The target is a GTP-binding protein from Burkholderiales.

Target sequence: MTLDHHPLAKDFPELKDKIHTLKTSDAHFARLEREYEDLDKAIVRLETGIEHSSAADFESKKLRRVALKDELYALLKA

Starting binder: SELRKLKIEVIEKVIEALKYLLENKPDIDAVDNAYDAMFRIAALDLEFDDLYDELSELSDFYVGGKISEKAFKKEVEKILKAVEEKYAQQ

In silico complex, binder last:
Amino acid sequence: MTLDHHPLAKDFPELKDKIHTLKTSDAHFARLEREYEDLDKAIVRLETGIEHSSAADFESKKLRRVALKDELYALLKA
Amino acid sequence: SELRKLKIEVIEKVIEALKYLLENKPDIDAVDNAYDAMFRIAALDLEFDDLYDELSELSDFYVGGKISEKAFKKEVEKILKAVEEKYAQQ
Repeated sequence: MTLDHHPLAKDFPELKDKIHTLKTSDAHFARLEREYEDLDKAIVRLETGIEHSSAADFESKKLRRVALKDELYALLKA
Repeated sequence: SELRKLKIEVIEKVIEALKYLLENKPDIDAVDNAYDAMFRIAALDLEFDDLYDELSELSDFYVGGKISEKAFKKEVEKILKAVEEKYAQQ
């Protein structure tokens, strides 16, 4: 299977309980995490060829995913 | 087609993961495994987006201690039946 899901818990396994807790207790975190998951899904669709975009748009989405992950990590460490 | 074959394989993994949650004590790893499988089919087929959202919220509430295991499994059973219905349409 070539469908690569990039959940926060994969990168931060020690924080998986806190991720779930913050998703239900912090509206700002929940909004950003939802945006992260939606973006990850959009990237997977582009990688599989189910959807298409310009190369520039595709790279922009991947950079945004990294930026969102960094922002979510900062919230987890706060 | 290859896309249809891939979708069927991923749907079958969703069904397996959801059944595991019903048949066992649903620890966080099993919950996350089912969530990951549902993400994968939702990425291939937009008709699964609502079920993905339902499982995501349900999983957060259960892991966060906001609903009981019994209530969690009751809702998982509803999701499983909906996935099985979509599977039968493939």

All structures and effects on binding described here come from evaluating computer-built models of the complex, and none has been measured.

The first round makes the edit Met38Leu in the binder's second helix, where the methionine has no lasting contact with the target. Predicted affinity stays about the same. Leucine makes no contact either, so this exchange of hydrophobic side chains seems to go unnoticed at the interface. The starting binder remains the working design.

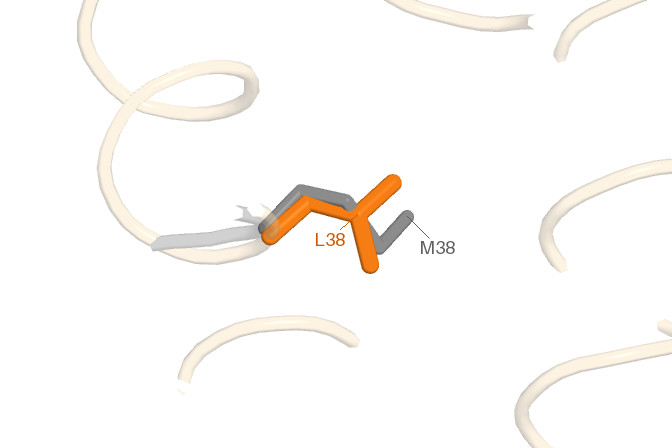
Met38Leu, with the old side chain in gray and the new one in orange; target residues are blue in these close-ups, though none is near enough to appear here. In every panel, a dashed line is a polar contact in that particular model; the text counts only contacts that most of the models share.

Round two tries Val63Ile in the third helix, where the valine rests against the target's His20. The calculation has no real preference, and valine stays. Isoleucine rests on the same histidine, and its extra carbon apparently finds nothing useful to do.

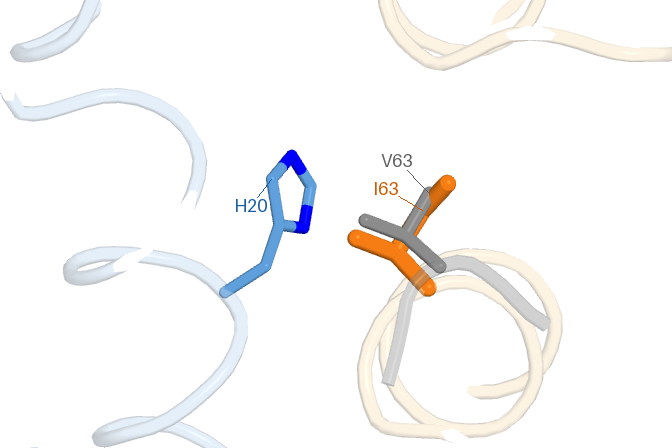
Val63Ile beside the target's His20.

Next is Ser59Thr, a turn earlier in that helix, at a serine that only grazes the target's His20. The prediction is essentially level, so the edit is not kept. Threonine is just as marginal a neighbor. Elsewhere, the binder's Tyr35 picks up a hydrogen bond to the target's Glu37, with no evident benefit.

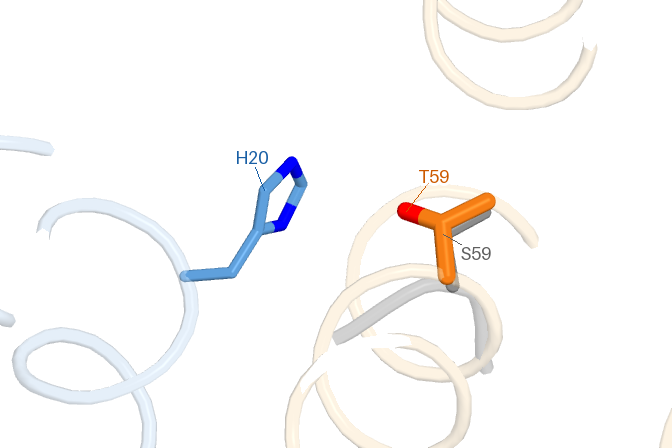
Ser59Thr near the target's His20.

Round four, Ala71Gly, removes a methyl group in the fourth helix that has no steady partner on the target. Predicted binding hardly moves, and alanine is retained. Glycine also stays clear of the target. The same Tyr35 hydrogen bond appears again, which suggests that it forms easily in these models and says little about either edit.

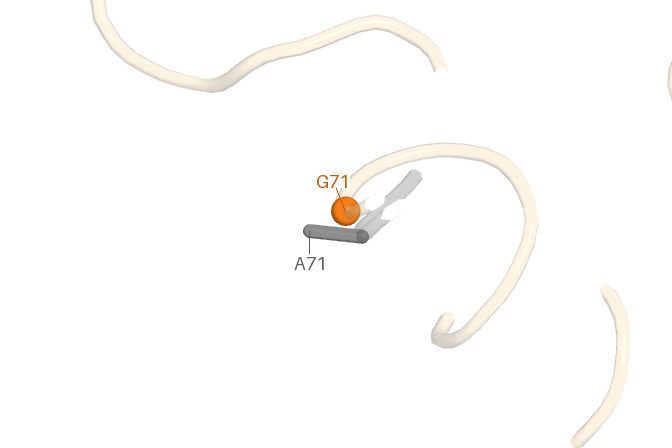
Ala71Gly, with no target residue close enough to show.

Round five combines Asp36Ala/Ala43Trp/Tyr52Lys. The binder's Asp36 hydrogen-bonds to the target's His5, and its Tyr52 to the target's Glu37. Ala43 sits against the target's Val44, while its backbone hydrogen-bonds to the target's Arg45.

Predicted affinity falls sharply, and the set is discarded. The model cannot place this binder with any confidence, so there are no new contacts to interpret. Tryptophan may be too bulky for a spot where the backbone comes so close to the target, but two hydrogen-bonding side chains are replaced as well, and the blame cannot be divided.

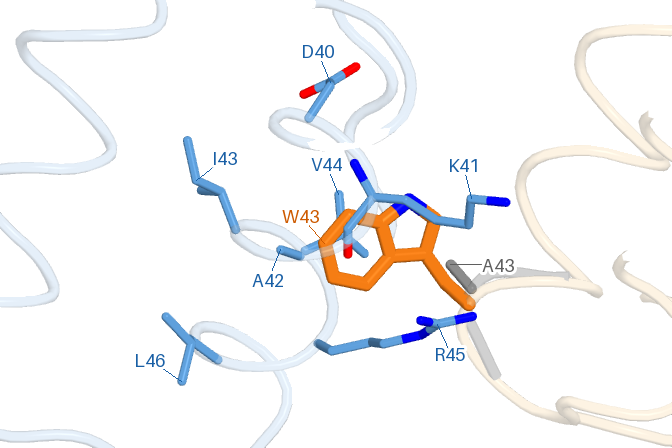
Ala43Trp laid onto the earlier design's pose, with target residues Asp40 through Leu46.

Round six brings Ile28Ala/Asp36Asn/Phe39Ser, all in the second helix. Ile28 lies against the target's Lys16, Asp17 and His20, and Asp36 has its hydrogen bond to the target's His5. The Phe39 ring spans the target's His5, Asp40, Lys41 and Val44.

The calculation strongly disfavors the combination, and the working design is unchanged. Again, no reliable binding arrangement emerges. Shrinking two broadly packed hydrophobic side chains is a plausible cause, although the loss of charge at position 36 could contribute.

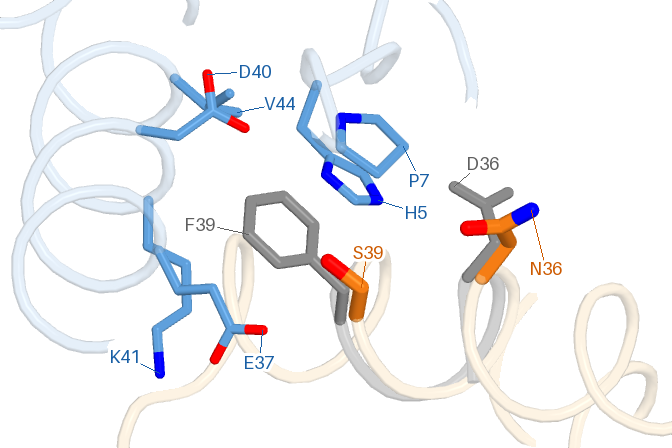
Phe39Ser and Asp36Asn among the target's His5, Pro7, Glu37, Asp40, Lys41 and Val44.

In round seven, Gly64Val adds a side chain at the end of the third helix, where glycine makes no steady contact. Predicted affinity rises, and this variant becomes the working design. The valine settles against the target's His20, already a partner of the binder's Ile28, Asp32, Asp60 and Val63. It probably fills a small gap beside the histidine ring, enough to outweigh the contact that the binder's Phe39 loses with the target's Val44.

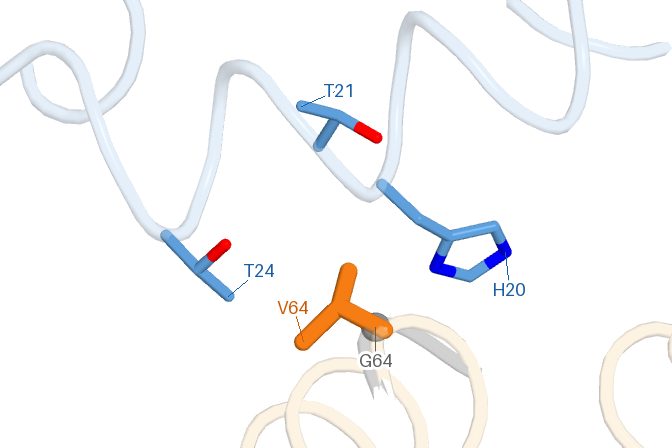
Gly64Val with the target's His20, Thr21 and Thr24.

Round eight tests Leu44Trp. This second-helix leucine nestles against Leu3 and Ile50, hydrophobic residues in the target's loops. The variant comes out behind in the prediction, so leucine stays. Tryptophan keeps the contact with Ile50 but loses the one with the target's Leu3, and the binder's own Leu3 comes away from Ile50. Although the binder's Ala43 now reaches the target's Lys41, the large ring seems to unsettle a cluster that suits a smaller aliphatic side chain.

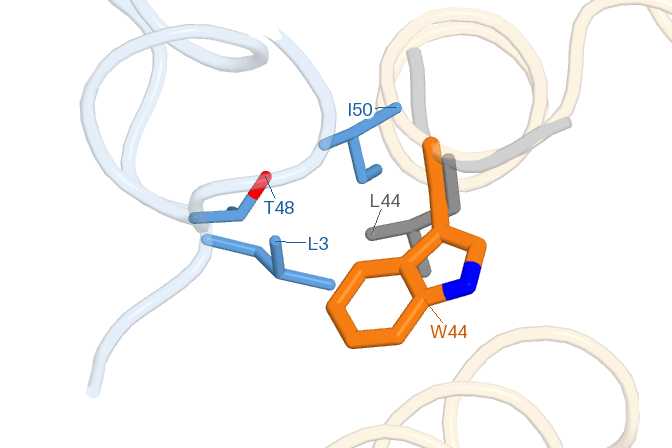
Leu44Trp with the target's Leu3, Thr48 and Ile50.

Round nine returns to position 64 with Val64Met, replacing the valine that leans on the target's His20. The modelled interface deteriorates badly, and the edit is dropped. Methionine touches the target's His20, Thr21 and Thr24, and the binder's Phe39 regains the target's Val44. However, the binder's Phe61 loses the target's Thr24, and its Ile28 loses Asp17. The longer side chain may be displacing its neighbors at a site with room only for something compact.

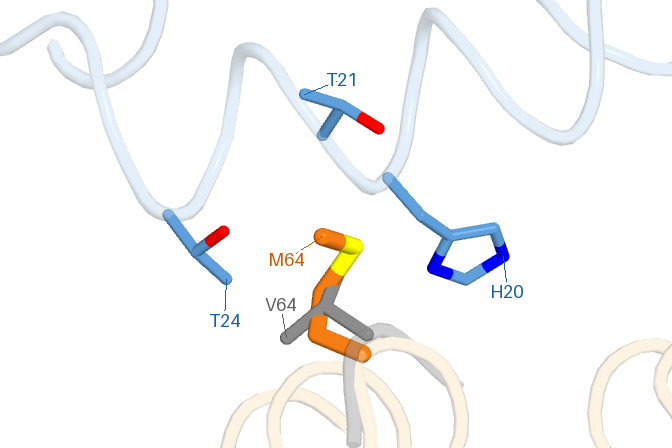
Val64Met with the target's His20, Thr21 and Thr24.

Round ten moves to the first helix with Leu6Phe, where the leucine touches the target's Leu3. The two versions are roughly tied in the prediction, and leucine is kept. Phenylalanine holds that contact and extends to the target's Met1. Chain ends are often mobile, which may be why the extra reach earns nothing.

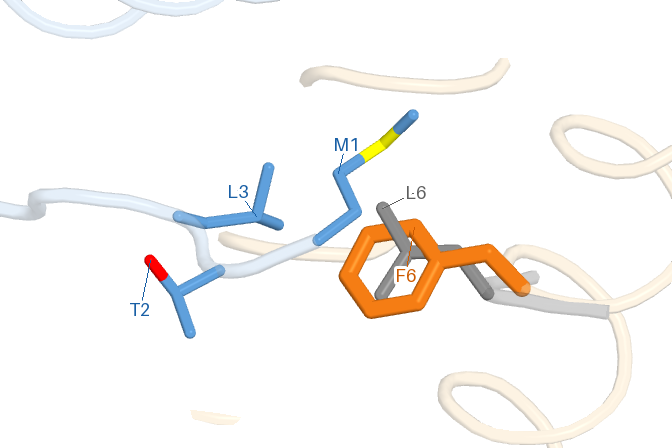
Leu6Phe beside the target's Met1, Thr2 and Leu3.

Round eleven introduces Asn33Lys/Glu47Asp/Asp49Asn. Neither Asn33 nor Glu47 has a steady target partner, while Asp49, in the third helix, forms salt bridges with the target's Lys41 and Arg45.

The set is predicted to strengthen binding, and all three edits enter the working design. Lys33 and Asp47 stay out of contact, and Asn49 replaces the salt bridges with a hydrogen bond to Lys41. The binder's Tyr35 engages the target's His5 and Glu37, and its Phe39 recovers the target's Val44, while its Ala42 loses a backbone hydrogen bond to Arg45. The second helix may be seating better, but no single edit can take the credit. The salt bridges, at least, are dispensable in this combination.

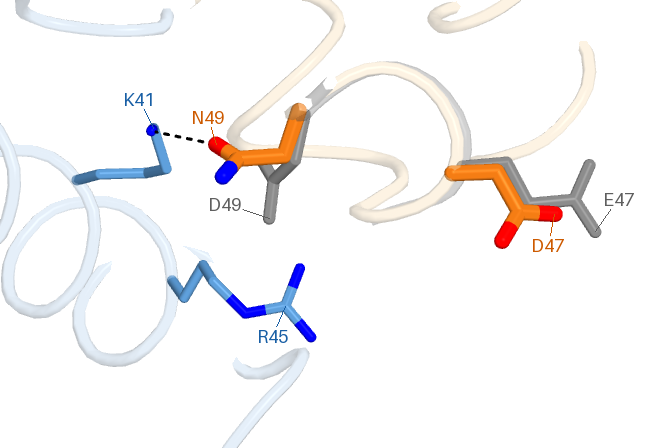
Asp49Asn and Glu47Asp with the target's Lys41 and Arg45.

Round twelve is Leu46Ile, at the start of the third helix, where leucine lies along the target's Arg45. Predicted affinity falls, and the working design keeps its leucine. Isoleucine only brushes the arginine. The binder's Ala42 regains its backbone bond and its Ala43 meets the target's Lys41, but its Ile28 slips off Asp17. Isoleucine branches closer to the backbone than leucine does, and that shape probably covers the arginine's hydrocarbon stem less well.

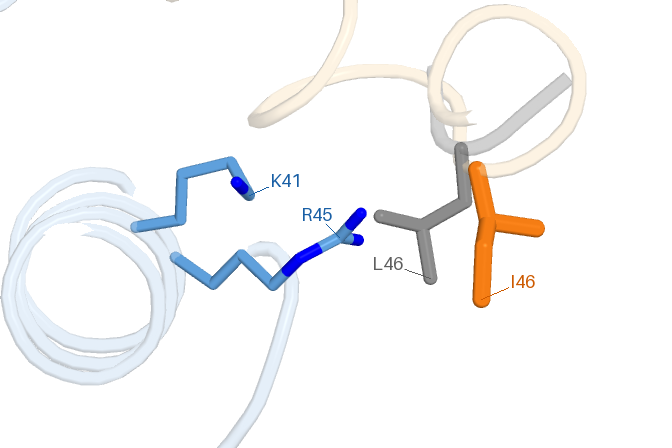
Leu46Ile with the target's Lys41 and Arg45.

In round thirteen, Arg40Ala shortens a second-helix side chain that rests on the target's Leu3. The edit is disfavored by the calculation and is set aside. Alanine scarcely reaches the leucine, and no other contact changes. The arginine's long stem was likely supplying useful nonpolar packing, though its positive charge disappears too.

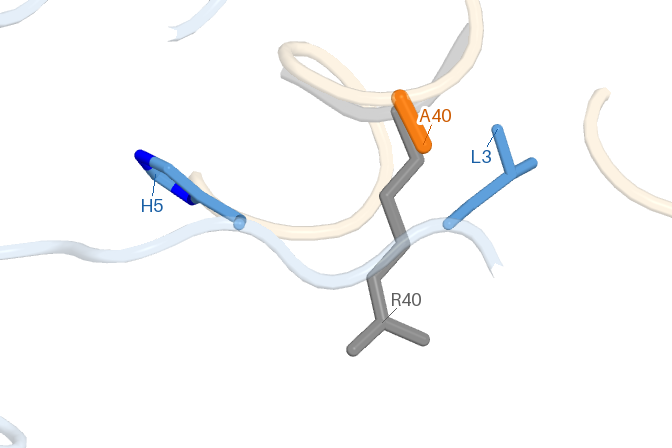
Arg40Ala with the target's Leu3 and His5.

Round fourteen groups Asp36Glu/Phe39Ile/Lys66Glu. Asp36 hydrogen-bonds to the target's His5, and Phe39 covers the target's His5, Asp40, Lys41 and Val44. Lys66, in a binder loop, just skims the target's Thr24.

Together they are predicted to weaken binding, and none is carried forward. Glu36 lies against the target's His5 and Pro7 without the hydrogen bond, Ile39 makes only glancing contacts, and Glu66 has no steady partner. The binder's Tyr35 shifts its packing from His5 toward Glu37, and its Arg40 and Ala43 pick up contacts. Losing the broad ring and the hydrogen bond probably costs more than this reshuffling returns, though the edits are not separated.

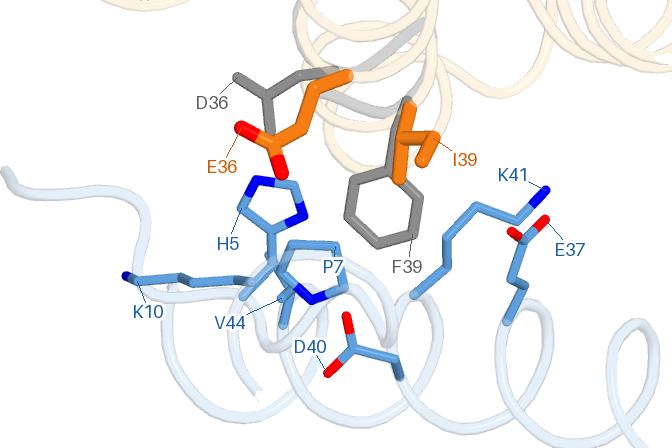
Phe39Ile and Asp36Glu with nearby target residues, including His5, Pro7, Glu37, Lys41 and Val44.

Round fifteen tries Arg40Lys, again changing the side chain that rests on the target's Leu3. This variant comes out ahead in the prediction and takes over as the working design. Lysine preserves the leucine contact, and the binder's Phe39 adds one with the target's Glu37. Read alongside the alanine result, this suggests that a long, positively charged side chain suits the site. The contacts do not clearly explain lysine's advantage over arginine.

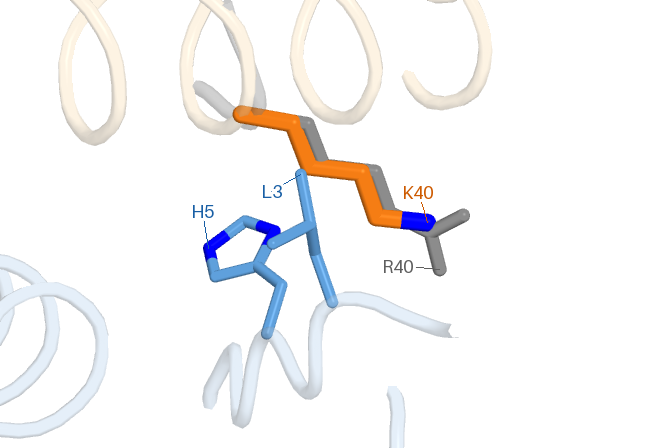
Arg40Lys with the target's Leu3 and His5.

Round sixteen applies Asp32Lys/Lys40Asp/Leu44Ile. On the binder's second helix, Asp32 hydrogen-bonds to the target's His20, Lys40 leans on the target's Leu3, and Leu44 touches both that leucine and Ile50.

Predicted affinity drops steeply, and all three edits are discarded. Ile44 keeps the same partners, and the binder's new Asp40 still touches the target's Leu3 while hydrogen-bonding to His5. Lys32, however, leaves His20 for the target's Ala9. The binder's Ile28 also loses His20, and its Tyr35 abandons His5 and Glu37 for that histidine. Disruption around His20 is a reasonable suspect, but with two charge reversals made together, the cause remains uncertain.

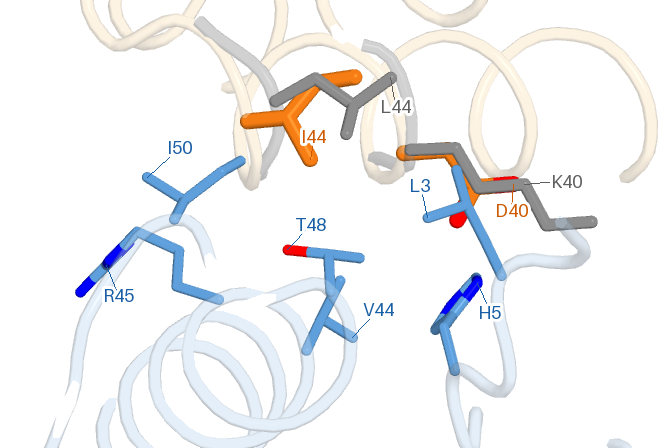
Leu44Ile and Lys40Asp with the target's Leu3, His5, Val44, Arg45, Thr48 and Ile50.

Round seventeen makes Tyr52Lys on its own. This third-helix tyrosine hydrogen-bonds to the target's Glu37 and lies against Lys41. The modelled interface improves, and the edit joins the working design. Lys52 has no steady target contact, but the binder's Lys40 now reaches the target's His5, and its Leu46 reaches Lys41. Removing the ring may let the neighbors settle closer, although the contacts offer only a partial explanation. The result also hints that the other edits caused the trouble in round five, though the surrounding sequence has changed since then.

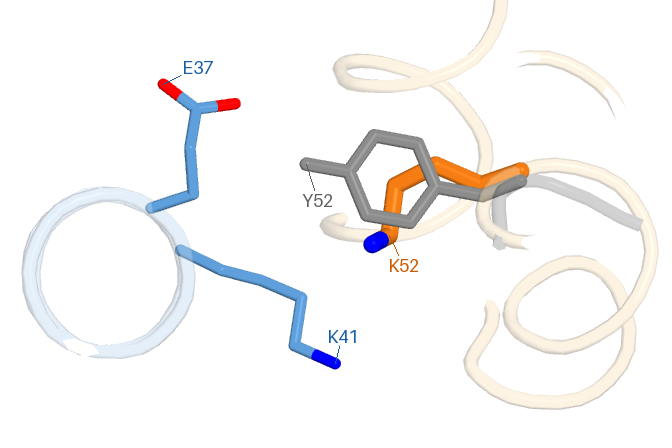
Tyr52Lys with the target's Glu37 and Lys41.

That variant is the best design overall. It carries Asn33Lys/Arg40Lys/Glu47Asp/Asp49Asn/Tyr52Lys/Gly64Val, has a confidently modelled interface, and is predicted to bind far more strongly than the starting binder.

Final binder: SELRKLKIEVIEKVIEALKYLLENKPDIDAVDKAYDAMFKIAALDLDFNDLKDELSELSDFYVVGKISEKAFKKEVEKILKAVEEKYAQQ

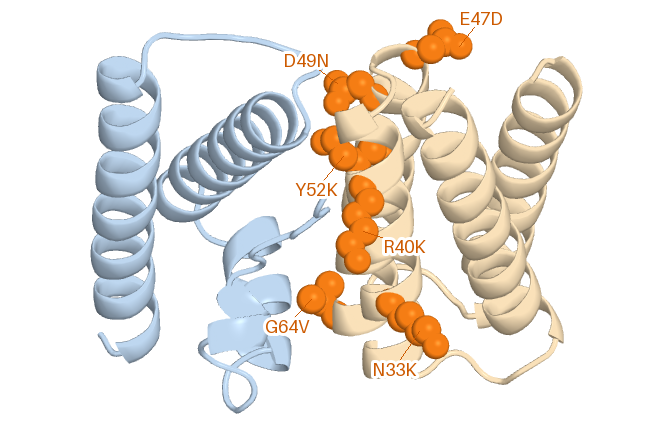
The final complex, with the target in pale blue, the binder in pale orange and the side chains that differ from the start as orange spheres.

Around the target's His20, the predictions favor close packing supported by polar contacts. The binder supplies hydrophobic side chains at Ile28, Phe61, Val63 and Val64, with hydrogen bonds from Asp32 and Asp60. Position 64 does best with compact valine, which in the final model also reaches the target's Thr21 and Thr24. The binder's Asp29, Asp53 and Asp60 pair with the target's Lys16, Arg34 and Lys23, respectively, though those salt bridges were never tested.

Along the target's stretch from Glu37 to Arg45 and the neighboring His5, the favored design has aromatic rings at binder positions 35 and 39, aspartate at 36, a small residue at 43 and leucine at 46. The evidence for 36, 39 and 43 comes only from combined edits, and 35 was never varied. Neutral asparagine is accepted at 49, and lysine is preferred to tyrosine at 52. At the target's Leu3 and Ile50, the predictions favor lysine at binder position 40 and leucine at 44, alongside the binder's own Leu3.

The changes to avoid, according to the calculations, are extra bulk at 44 or 64, isoleucine at 46, truncation at 40, and combinations that strip away the Phe39 ring or disturb the partners of the target's His20. On this target, a side chain that fits with its neighbors tends to fare better in the predictions than one that simply reaches more residues.